# Fitting a minibinder to a charged helical face of a MerR regulator

The site on this MerR family transcriptional regulator from Chloroflexota poses a problem of mixed chemistry. Arginines and a lysine surround exposed tyrosine, methionine and leucine side chains, with a glutamate close by. A binder has to cover the nonpolar surface without stranding the charges around it.

Target sequence: MSVSQEPETTGSEQDSPCYSIEQVATRIGMTKRTLRYYEEMGLLPPTDRTEGNYRRYSEADVQRLMRVKELRSLLGFSLSEIRELLSADEERDLLKAAYRAESDPPTRLAQLDRVDELIEKQLELVEQKIAGLEQMRASLQAKLARHAQVKQQLMGN

Starting 64-residue minibinder: QQLLSLDEMPDMFEAYAQQNDDDEADEEMFEKITRMFLRAMNGELTPEEYQAQQAEFLAFMASQ

The predicted pose of the binder on its target:
């Protein structure tokens, strides 16, 4: 009886899947269909449990979806780019855990080399986005400079 | 008629999913298209398969 009661912990609840798809959809401001789309596209960790329509979502899942929303809405990454960024994040997290458990120096070095490779791939995507934004900024600044010259000519200078 | 990049179609379908939260009327076709995009992103399609999938996607979107 008391064994079946839910633990009242002060720790993180991010490991405990407790949200329905409706609760997540409302919280994030997405449709249930969009959430299922993201899941099937591999933007959420895969699940081996395909027991009907009752997938439960953890707080970690919610935070990952909020990150997807930020990358899409604020930063303008494509879904393909986001998938690459998040997949690299996941592999880096696994390598970090493996590194902390590893004592063999050559193995630890190989783990760090792999982490660096993943970071470099992520940087390539970020640098492409920055370059595009810098080009847009330069174009807008050039337009303002041309208009300033035209305005001075109209004033008879 | 339009030429779409590899990234544009999944992004367009996301917008469709956000605007069309009718899970049951077209769910089988929706899942089929989604799996197609996953395979494309994984590099699992030949160029011919990709073009056929693009045509199927565009036909679906036009029917909506």
């Amino acid at each position: 009886m008391s064994v079946s009661q839910e633990p009242e912990t002060t720790g993180s609840e991010q490991d405990s899947p407790c949200y329905s798809i409706e609760q997540v959809a409302t919280r994030i401001g997405m449709t249930k269909r969009t959430l299922r789309y993201y899941e099937e596209m591999g933007l959420l960790p895969p699940t081996d449990r395909t027991e009907g329509n009752y997938r439960r979502y953890s707080e970690a899942d919610v935070q990952r979806l909020m990150r997807v929303k930020e990358l899409r809405s604020l930063l303008g990454f494509s879904l393909s780019e986001i998938r690459e960024l998040l997949s690299a994040d996941e592999e880096r997290d696994l390598l970090k855990a493996a590194y902390r458990a590893e004592s063999d120096p050559p193995t630890r070095l190989a783990q760090l080399d792999r982490v660096d490779e993943l970071i470099e791939k992520q940087l390539e995507l970020v640098e492409q986005k920055i370059a595009g934004l810098e080009q847009m900024r330069a174009s807008l600044q050039a337009k303002l400079a041309r208009h300033a010259q035209v305005k001075q000519q109209l004033m008879g200078n | 008629q339009q030429l779409l990049s590899l990234d544009e179609m999944p992004d367009m379908f996301e917008a469709y999913a956000q605007q069309n939260d009718d899970d049951e009327a077209d769910e089988e076709m929706f899942e089929k298209i989604t799996r197609m995009f996953l395979r494309a992103m994984n590099g699992e399609l030949t160029p011919e398969e990709y073009q056929a999938q693009q045509a199927e996607f565009l036909a679906f979107m036009a029917s909506q």

All structures and outcomes here come from computation rather than measurement, and real binding may differ.

The binder meets the target with two helices and the acidic loop between them. Each trial makes swaps in the binder and is compared with the baseline, the best design so far.

## Trial 1: Asp7 to Gln, Glu14 to Lys

We evaluate glutamine in place of Asp7 and lysine in place of Glu14. This binder is predicted to bind far more weakly than the baseline, and finds no reliable pose. On the first helix, Asp7 rests on the target's Ser78, while Glu14 hydrogen-bonds to target Tyr38 and forms a salt bridge with target Arg72. Lysine would turn that attraction into repulsion, though the swaps are not separated.

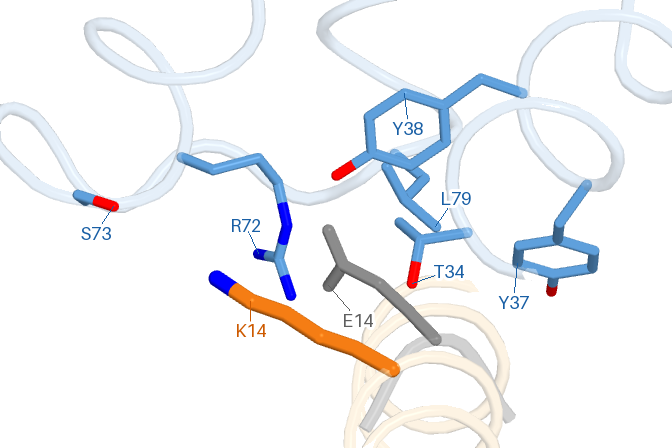
Lysine in place of Glu14, laid onto the earlier pose near target Tyr38 and Arg72, with the old side chain gray, the new one orange and target residues blue. Here and below, any dashes link polar atoms that lie close in one sampled model; the discussion ignores those that don't recur across predictions.

## Trial 2: Glu31 to Ile, Phe37 to Trp

The variant with isoleucine in place of Glu31 and tryptophan in place of Phe37 is predicted to bind less tightly than the baseline. On the second helix, Glu31 sits close to the like charge of target Glu40, and Phe37 lies against target Tyr37 and Met41. Neither replacement keeps a lasting contact, so the lost aromatic packing may outweigh any relief from repulsion.

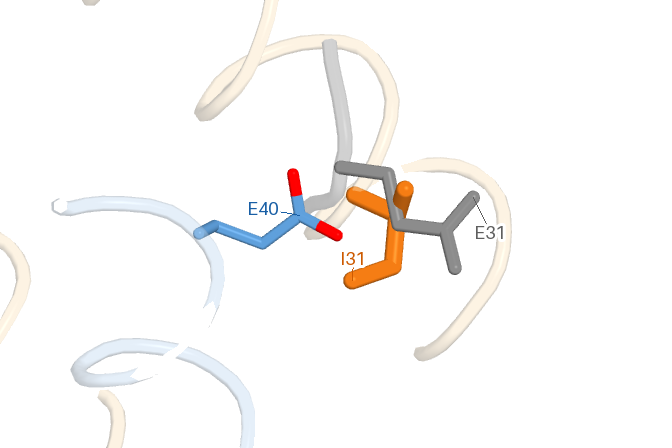
Isoleucine in place of Glu31, with target Glu40.

## Trial 3: Asp26 to Tyr, Thr34 to Val

Here we examine tyrosine in place of Asp26 and valine in place of Thr34. Predicted binding is greatly diminished, with no dependable pose. Tyrosine cannot keep Asp26's salt bridge to target Arg33. Valine matches threonine's shape but removes a hydroxyl from a position nestled against target Tyr37, Glu40 and Met41.

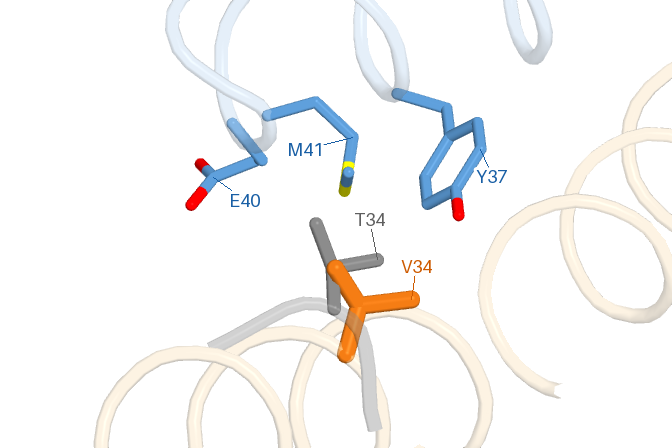
Valine in place of binder Thr34, with target Tyr37, Glu40 and Met41.

## Trial 4: Phe30 to Tyr, Glu31 to Ala

With tyrosine in place of Phe30 and alanine in place of Glu31, predicted affinity increases. The new ring still lies on target Arg33 but leaves target Tyr37. Alanine only grazes target Glu40, plausibly relieving the repulsion without adding bulk. Elsewhere, binder Asp7 gains a hydrogen bond to target Ser78 and binder Leu38 reaches target Arg83, while binder Asp26 loses its salt bridge. Both swaps enter the baseline.

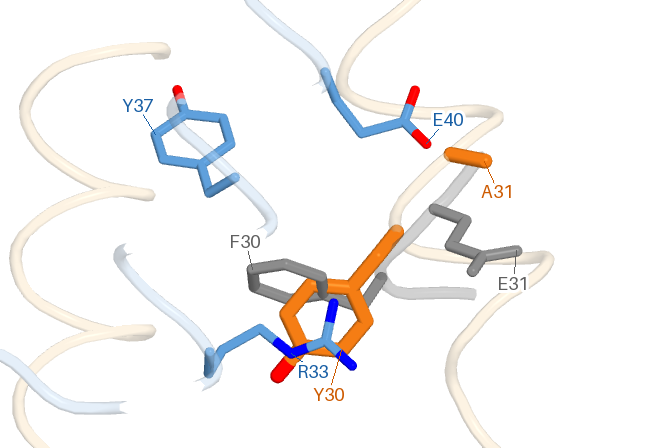
Tyrosine in place of Phe30 and alanine in place of Glu31, with target Arg33, Tyr37 and Glu40.

## Trial 5: Ala17 to Trp, Asp22 to Leu

This variant has tryptophan in place of Ala17 and leucine in place of Asp22, and its modelled binding is far weaker than the baseline's. No convincing pose emerges. Ala17 sits against target Arg33 with its backbone hydrogen-bonded to target Thr31, probably leaving little room for an indole. In the loop, leucine gives up the salt bridge that Asp22 makes to Arg33 in this baseline.

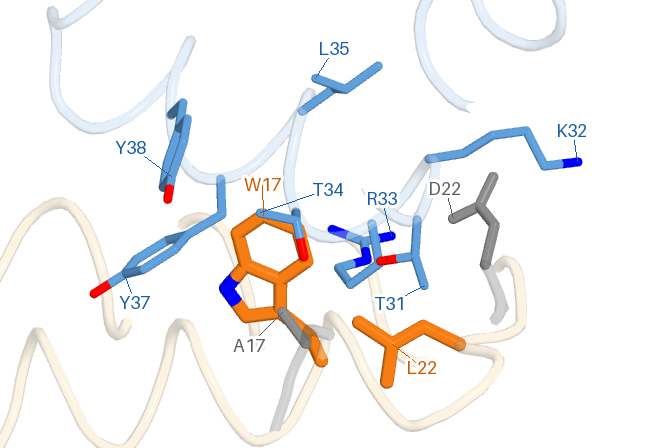
Tryptophan in place of Ala17 and leucine in place of Asp22, laid onto the earlier pose near target Thr31, Lys32 and Arg33.

## Trial 6: Asp22 to Leu, Ala31 to Asp

We evaluate leucine in place of Asp22 with aspartate in place of Ala31. This binder is expected to bind far more weakly, and its placement is uncertain. The loop again forfeits its bridge to target Arg33, and an acid returns beside target Glu40. Either could contribute.

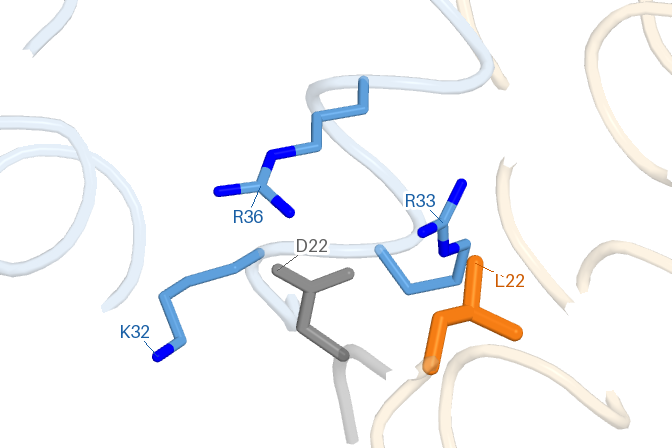
Leucine in place of Asp22, laid onto the earlier pose near target Lys32, Arg33 and Arg36.

## Trial 7: Glu14 to Gln, Thr34 to Ile

The variant with glutamine in place of Glu14 and isoleucine in place of Thr34 is predicted to bind much less tightly, with no trustworthy pose. Glutamine can still hydrogen-bond but cannot balance the charge of target Arg72. Isoleucine may also crowd the space threonine fills against target Tyr37, Glu40 and Met41.

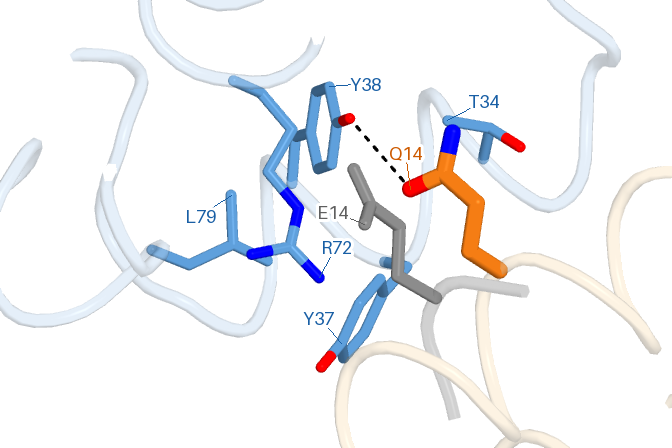
Glutamine in place of Glu14, with target Tyr37, Tyr38, Arg72 and Leu79.

## Trial 8: Pro10 to Tyr, Tyr30 to Trp

Here we examine tyrosine in place of Pro10 and tryptophan in place of Tyr30. Computed binding is diminished. Position 10 keeps its backbone hydrogen bond to target Tyr37 and adds packing on target Met41 and Leu79, while tryptophan stays on target Arg33. But binder Glu14 leaves Leu79, and binder Asp7 loses its hydrogen bond to target Ser78. The added bulk seems to displace existing contacts.

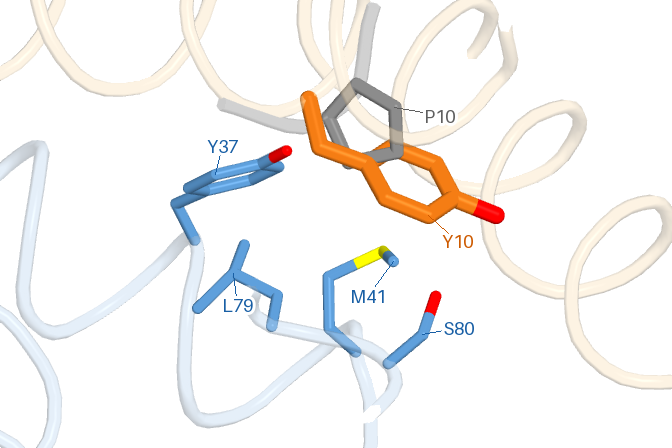
Tyrosine in place of Pro10, with target Tyr37, Met41, Leu79 and Ser80.

## Trial 9: Glu27 to Ala, Thr34 to Val

With alanine in place of Glu27 and valine in place of Thr34, predicted affinity roughly holds, although the pose shifts. Glu27 only brushes target Arg33 and Arg36, whereas alanine settles on target Lys32 and Arg36. Valine keeps target Tyr37 and Glu40 but loses Met41. Binder Asp21 gains a salt bridge to Lys32 as binder Asp7 leaves target Ser78. Valine is thus tolerable here, which casts suspicion on the Asp26 swap in trial 3. The baseline stays.

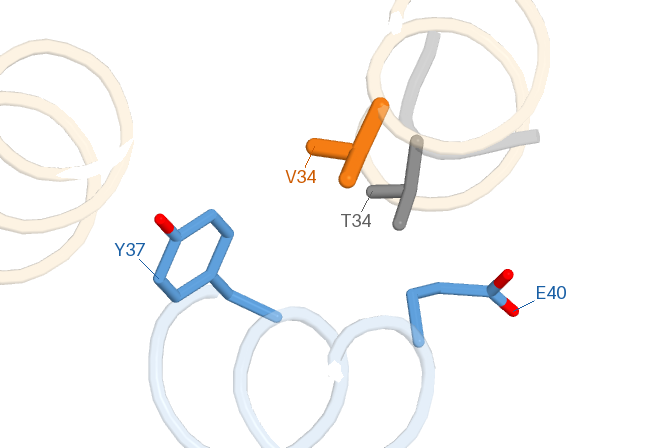
Valine in place of binder Thr34, with the old binder laid onto the new pose near target Tyr37 and Glu40.

## Trial 10: Asp23 to Glu, Tyr30 to Asp

This variant has glutamate in place of Asp23 and aspartate in place of Tyr30, and its modelled binding is stronger than the baseline's. Position 30 trades ring packing on target Arg33 for a salt bridge, while loop position 23 loses its faint contact with that arginine. Binder Glu27 now lies on target Arg36, and binder Arg35 pairs with target Glu40. Better charge pairing along the second helix is the likely explanation, though neither swap is isolated. Both are carried forward.

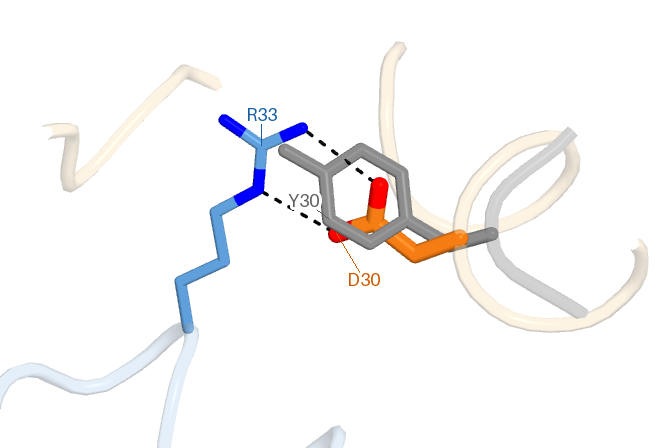
Aspartate in place of Tyr30, with target Arg33.

## Trial 11: Pro10 to Phe, Glu27 to Asp

We evaluate phenylalanine in place of Pro10 and aspartate in place of Glu27. This binder is predicted to bind far more weakly. The ring reaches target Tyr38, Met41, Arg72 and Leu79, but the backbone hydrogen bond to target Tyr37 goes, as does binder Glu14's packing on Tyr37 and Arg72. Aspartate, a methylene shorter, loses the salt bridge Glu27 now makes with target Arg36.

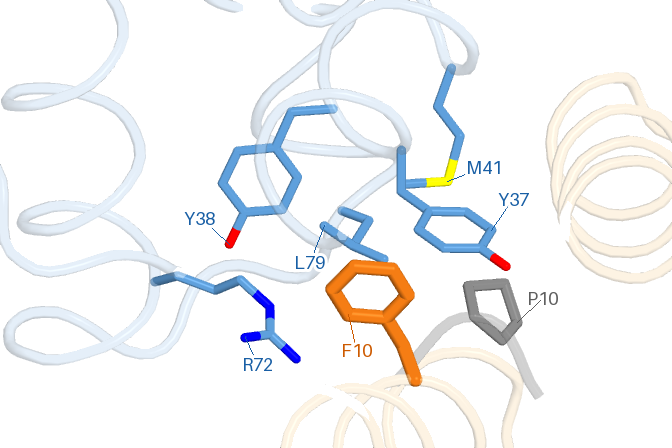
Phenylalanine in place of Pro10, with target Tyr37, Tyr38, Met41, Arg72 and Leu79.

## Trial 12: Asp22 to Ala, Ala31 to Met

The variant with alanine in place of Asp22 and methionine in place of Ala31 is expected to bind much less tightly. Position 22 has no persistent target contact before or after. Methionine loses alanine's fit against target Glu40, and binder Leu38 leaves target Arg83. These modest changes do not explain so large a drop.

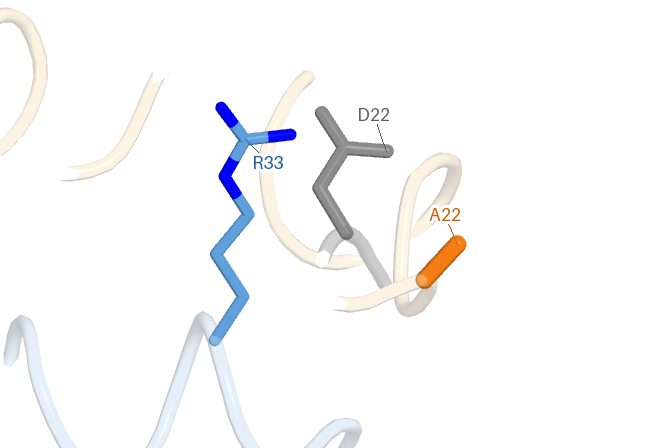
Alanine in place of Asp22, with target Arg33.

## Trial 13: Asp22 to Glu, Leu38 to Phe

Here we examine glutamate in place of Asp22 and phenylalanine in place of Leu38. Predicted binding is sharply diminished, and no pose is reliable. Leu38 fits against target Met41 and Arg83, where a rigid ring may be too large. The loop swap keeps its charge and has no steady contact to lose, but cannot be ruled out.

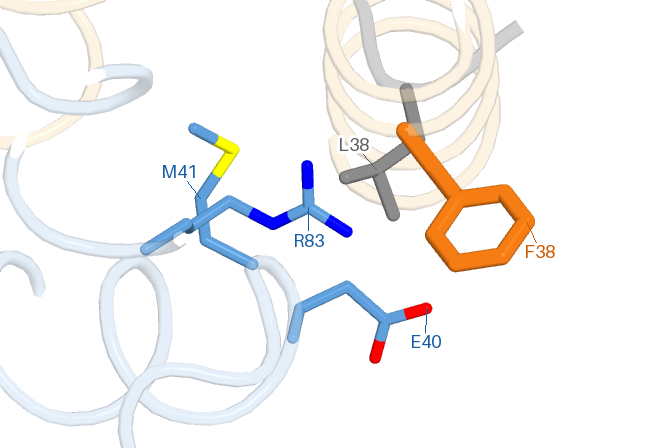
Phenylalanine in place of Leu38, laid onto the earlier pose near target Glu40, Met41 and Arg83.

## Trial 14: Asp22 to Phe, Glu27 to Gln

With phenylalanine in place of Asp22 and glutamine in place of Glu27, computed affinity falls steeply and the pose becomes uncertain. Glutamine cannot keep the salt bridge to target Arg36, and both swaps remove negative charge near a basic stretch of the target.

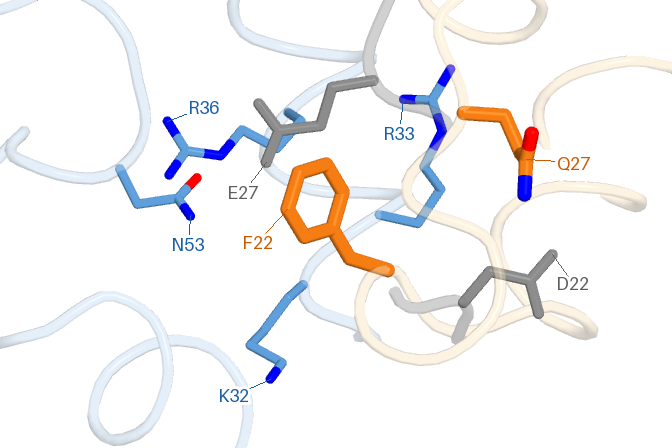
Phenylalanine in place of Asp22 and glutamine in place of Glu27, with target Lys32, Arg33 and Arg36.

## Trial 15: Glu14 to Lys, Glu27 to Lys

This variant has lysine in place of both Glu14 and Glu27, and its modelled binding is far weaker than the baseline's. It finds no convincing pose. The glutamates pair with target Arg72 and Arg36, respectively, so reversing their charges presumably sets both helices against the target's arginines.

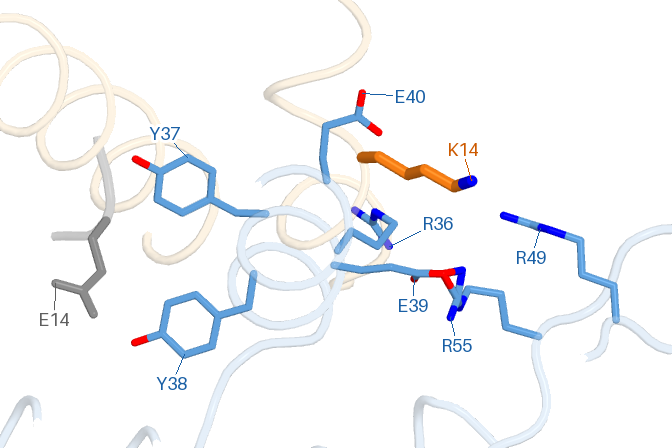
Lysine in place of Glu14, laid onto the earlier pose, with target Arg36, Tyr37 and Tyr38.

## Trial 16: Pro10 to Gly, Phe13 to Asn

We evaluate glycine in place of Pro10 and asparagine in place of Phe13. This binder is expected to bind far more weakly, with no dependable placement. Both original residues engage target Tyr37, Pro10 by a backbone hydrogen bond and Phe13 by packing. Asparagine removes the aromatic surface, and glycine may loosen the helix.

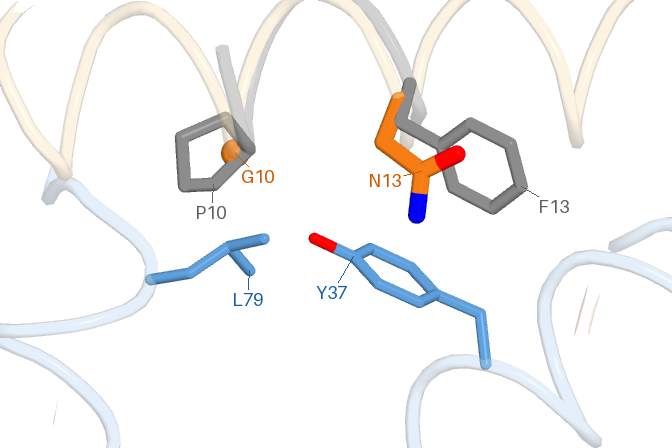
Glycine in place of Pro10 and asparagine in place of Phe13, with target Tyr37 and Leu79.

## Trial 17: Tyr16 to Ile, Gln18 to His

The variant with isoleucine in place of Tyr16 and histidine in place of Gln18 is predicted to bind much less tightly, and its pose is unresolved. Tyr16 lies on target Arg33 and hydrogen-bonds to it, a bond isoleucine's side chain cannot make. Gln18 hydrogen-bonds to target Thr34 and the backbone of target Gly29 and Thr31, a geometry histidine probably cannot copy.

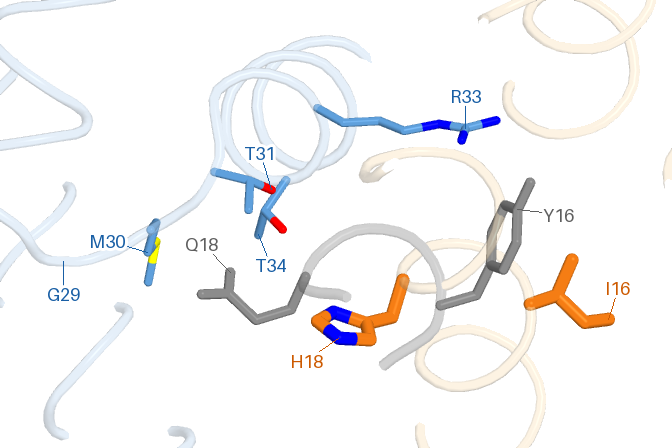
Histidine in place of Gln18 and isoleucine in place of Tyr16, laid onto the earlier pose near target Gly29, Thr31, Arg33 and Thr34.

## Trial 18: Asp7 to Gln, Asp26 to Gln

Here we examine glutamine in place of both Asp7 and Asp26. Computed binding is greatly diminished, with no reliable pose. Asp7 hydrogen-bonds to target Ser78 and Ser80, which may suit a short carboxylate better than a longer amide. Asp26 only skims target Arg33, but its charge could still matter at a distance.

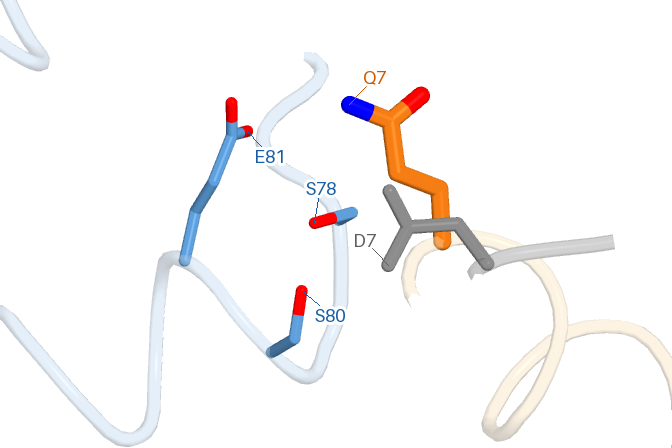
Glutamine in place of Asp7, laid onto the earlier pose near target Ser78, Ser80 and Glu81.

## What this target wants from a binder

The best design comes from trial 10, with glutamate in place of Asp23, aspartate in place of Phe30 and alanine in place of Glu31. It has a confidently modelled interface and is predicted to bind far better than the start.

Final sequence: QQLLSLDEMPDMFEAYAQQNDDEEADEEMDAKITRMFLRAMNGELTPEEYQAQQAEFLAFMASQ

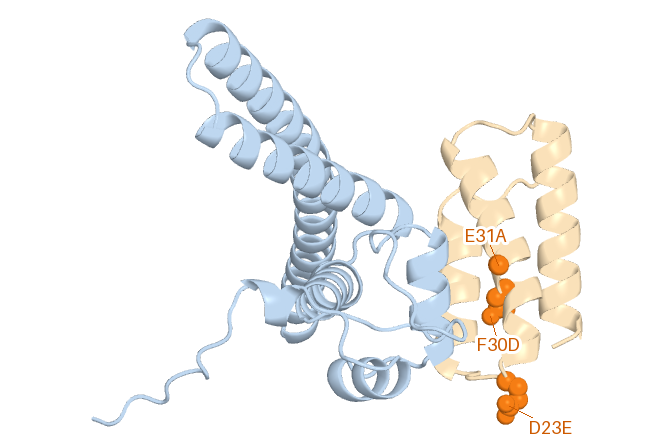
The final complex, with the target pale blue, the binder pale orange and side chains that differ from the start as orange spheres.

The predictions favor acids facing the target's arginines: binder Asp11 and Glu14 at Arg72, Glu27 at Arg36 and Asp30 at Arg33. Opposite target Glu40, they favor a small neutral residue at binder position 31, with binder Arg35 supplying the countercharge. Binder Phe13, Thr34, Phe37, Leu38 and Met41 provide closely fitted cover for the target's Tyr37 and Met41 patch, while binder Asp7, Tyr16 and Gln18 supply hydrogen bonds.

Since every swap comes paired, the cautions for individual positions are inferences. The predictions argue against neutralizing or reversing binder Glu14, and against extra bulk at binder positions 10, 17, 37 and 38 or anything larger than alanine at 31. They also favor keeping binder Asp22: it has no steady contact in the final complex, yet every variant that replaces it is predicted to bind far more weakly.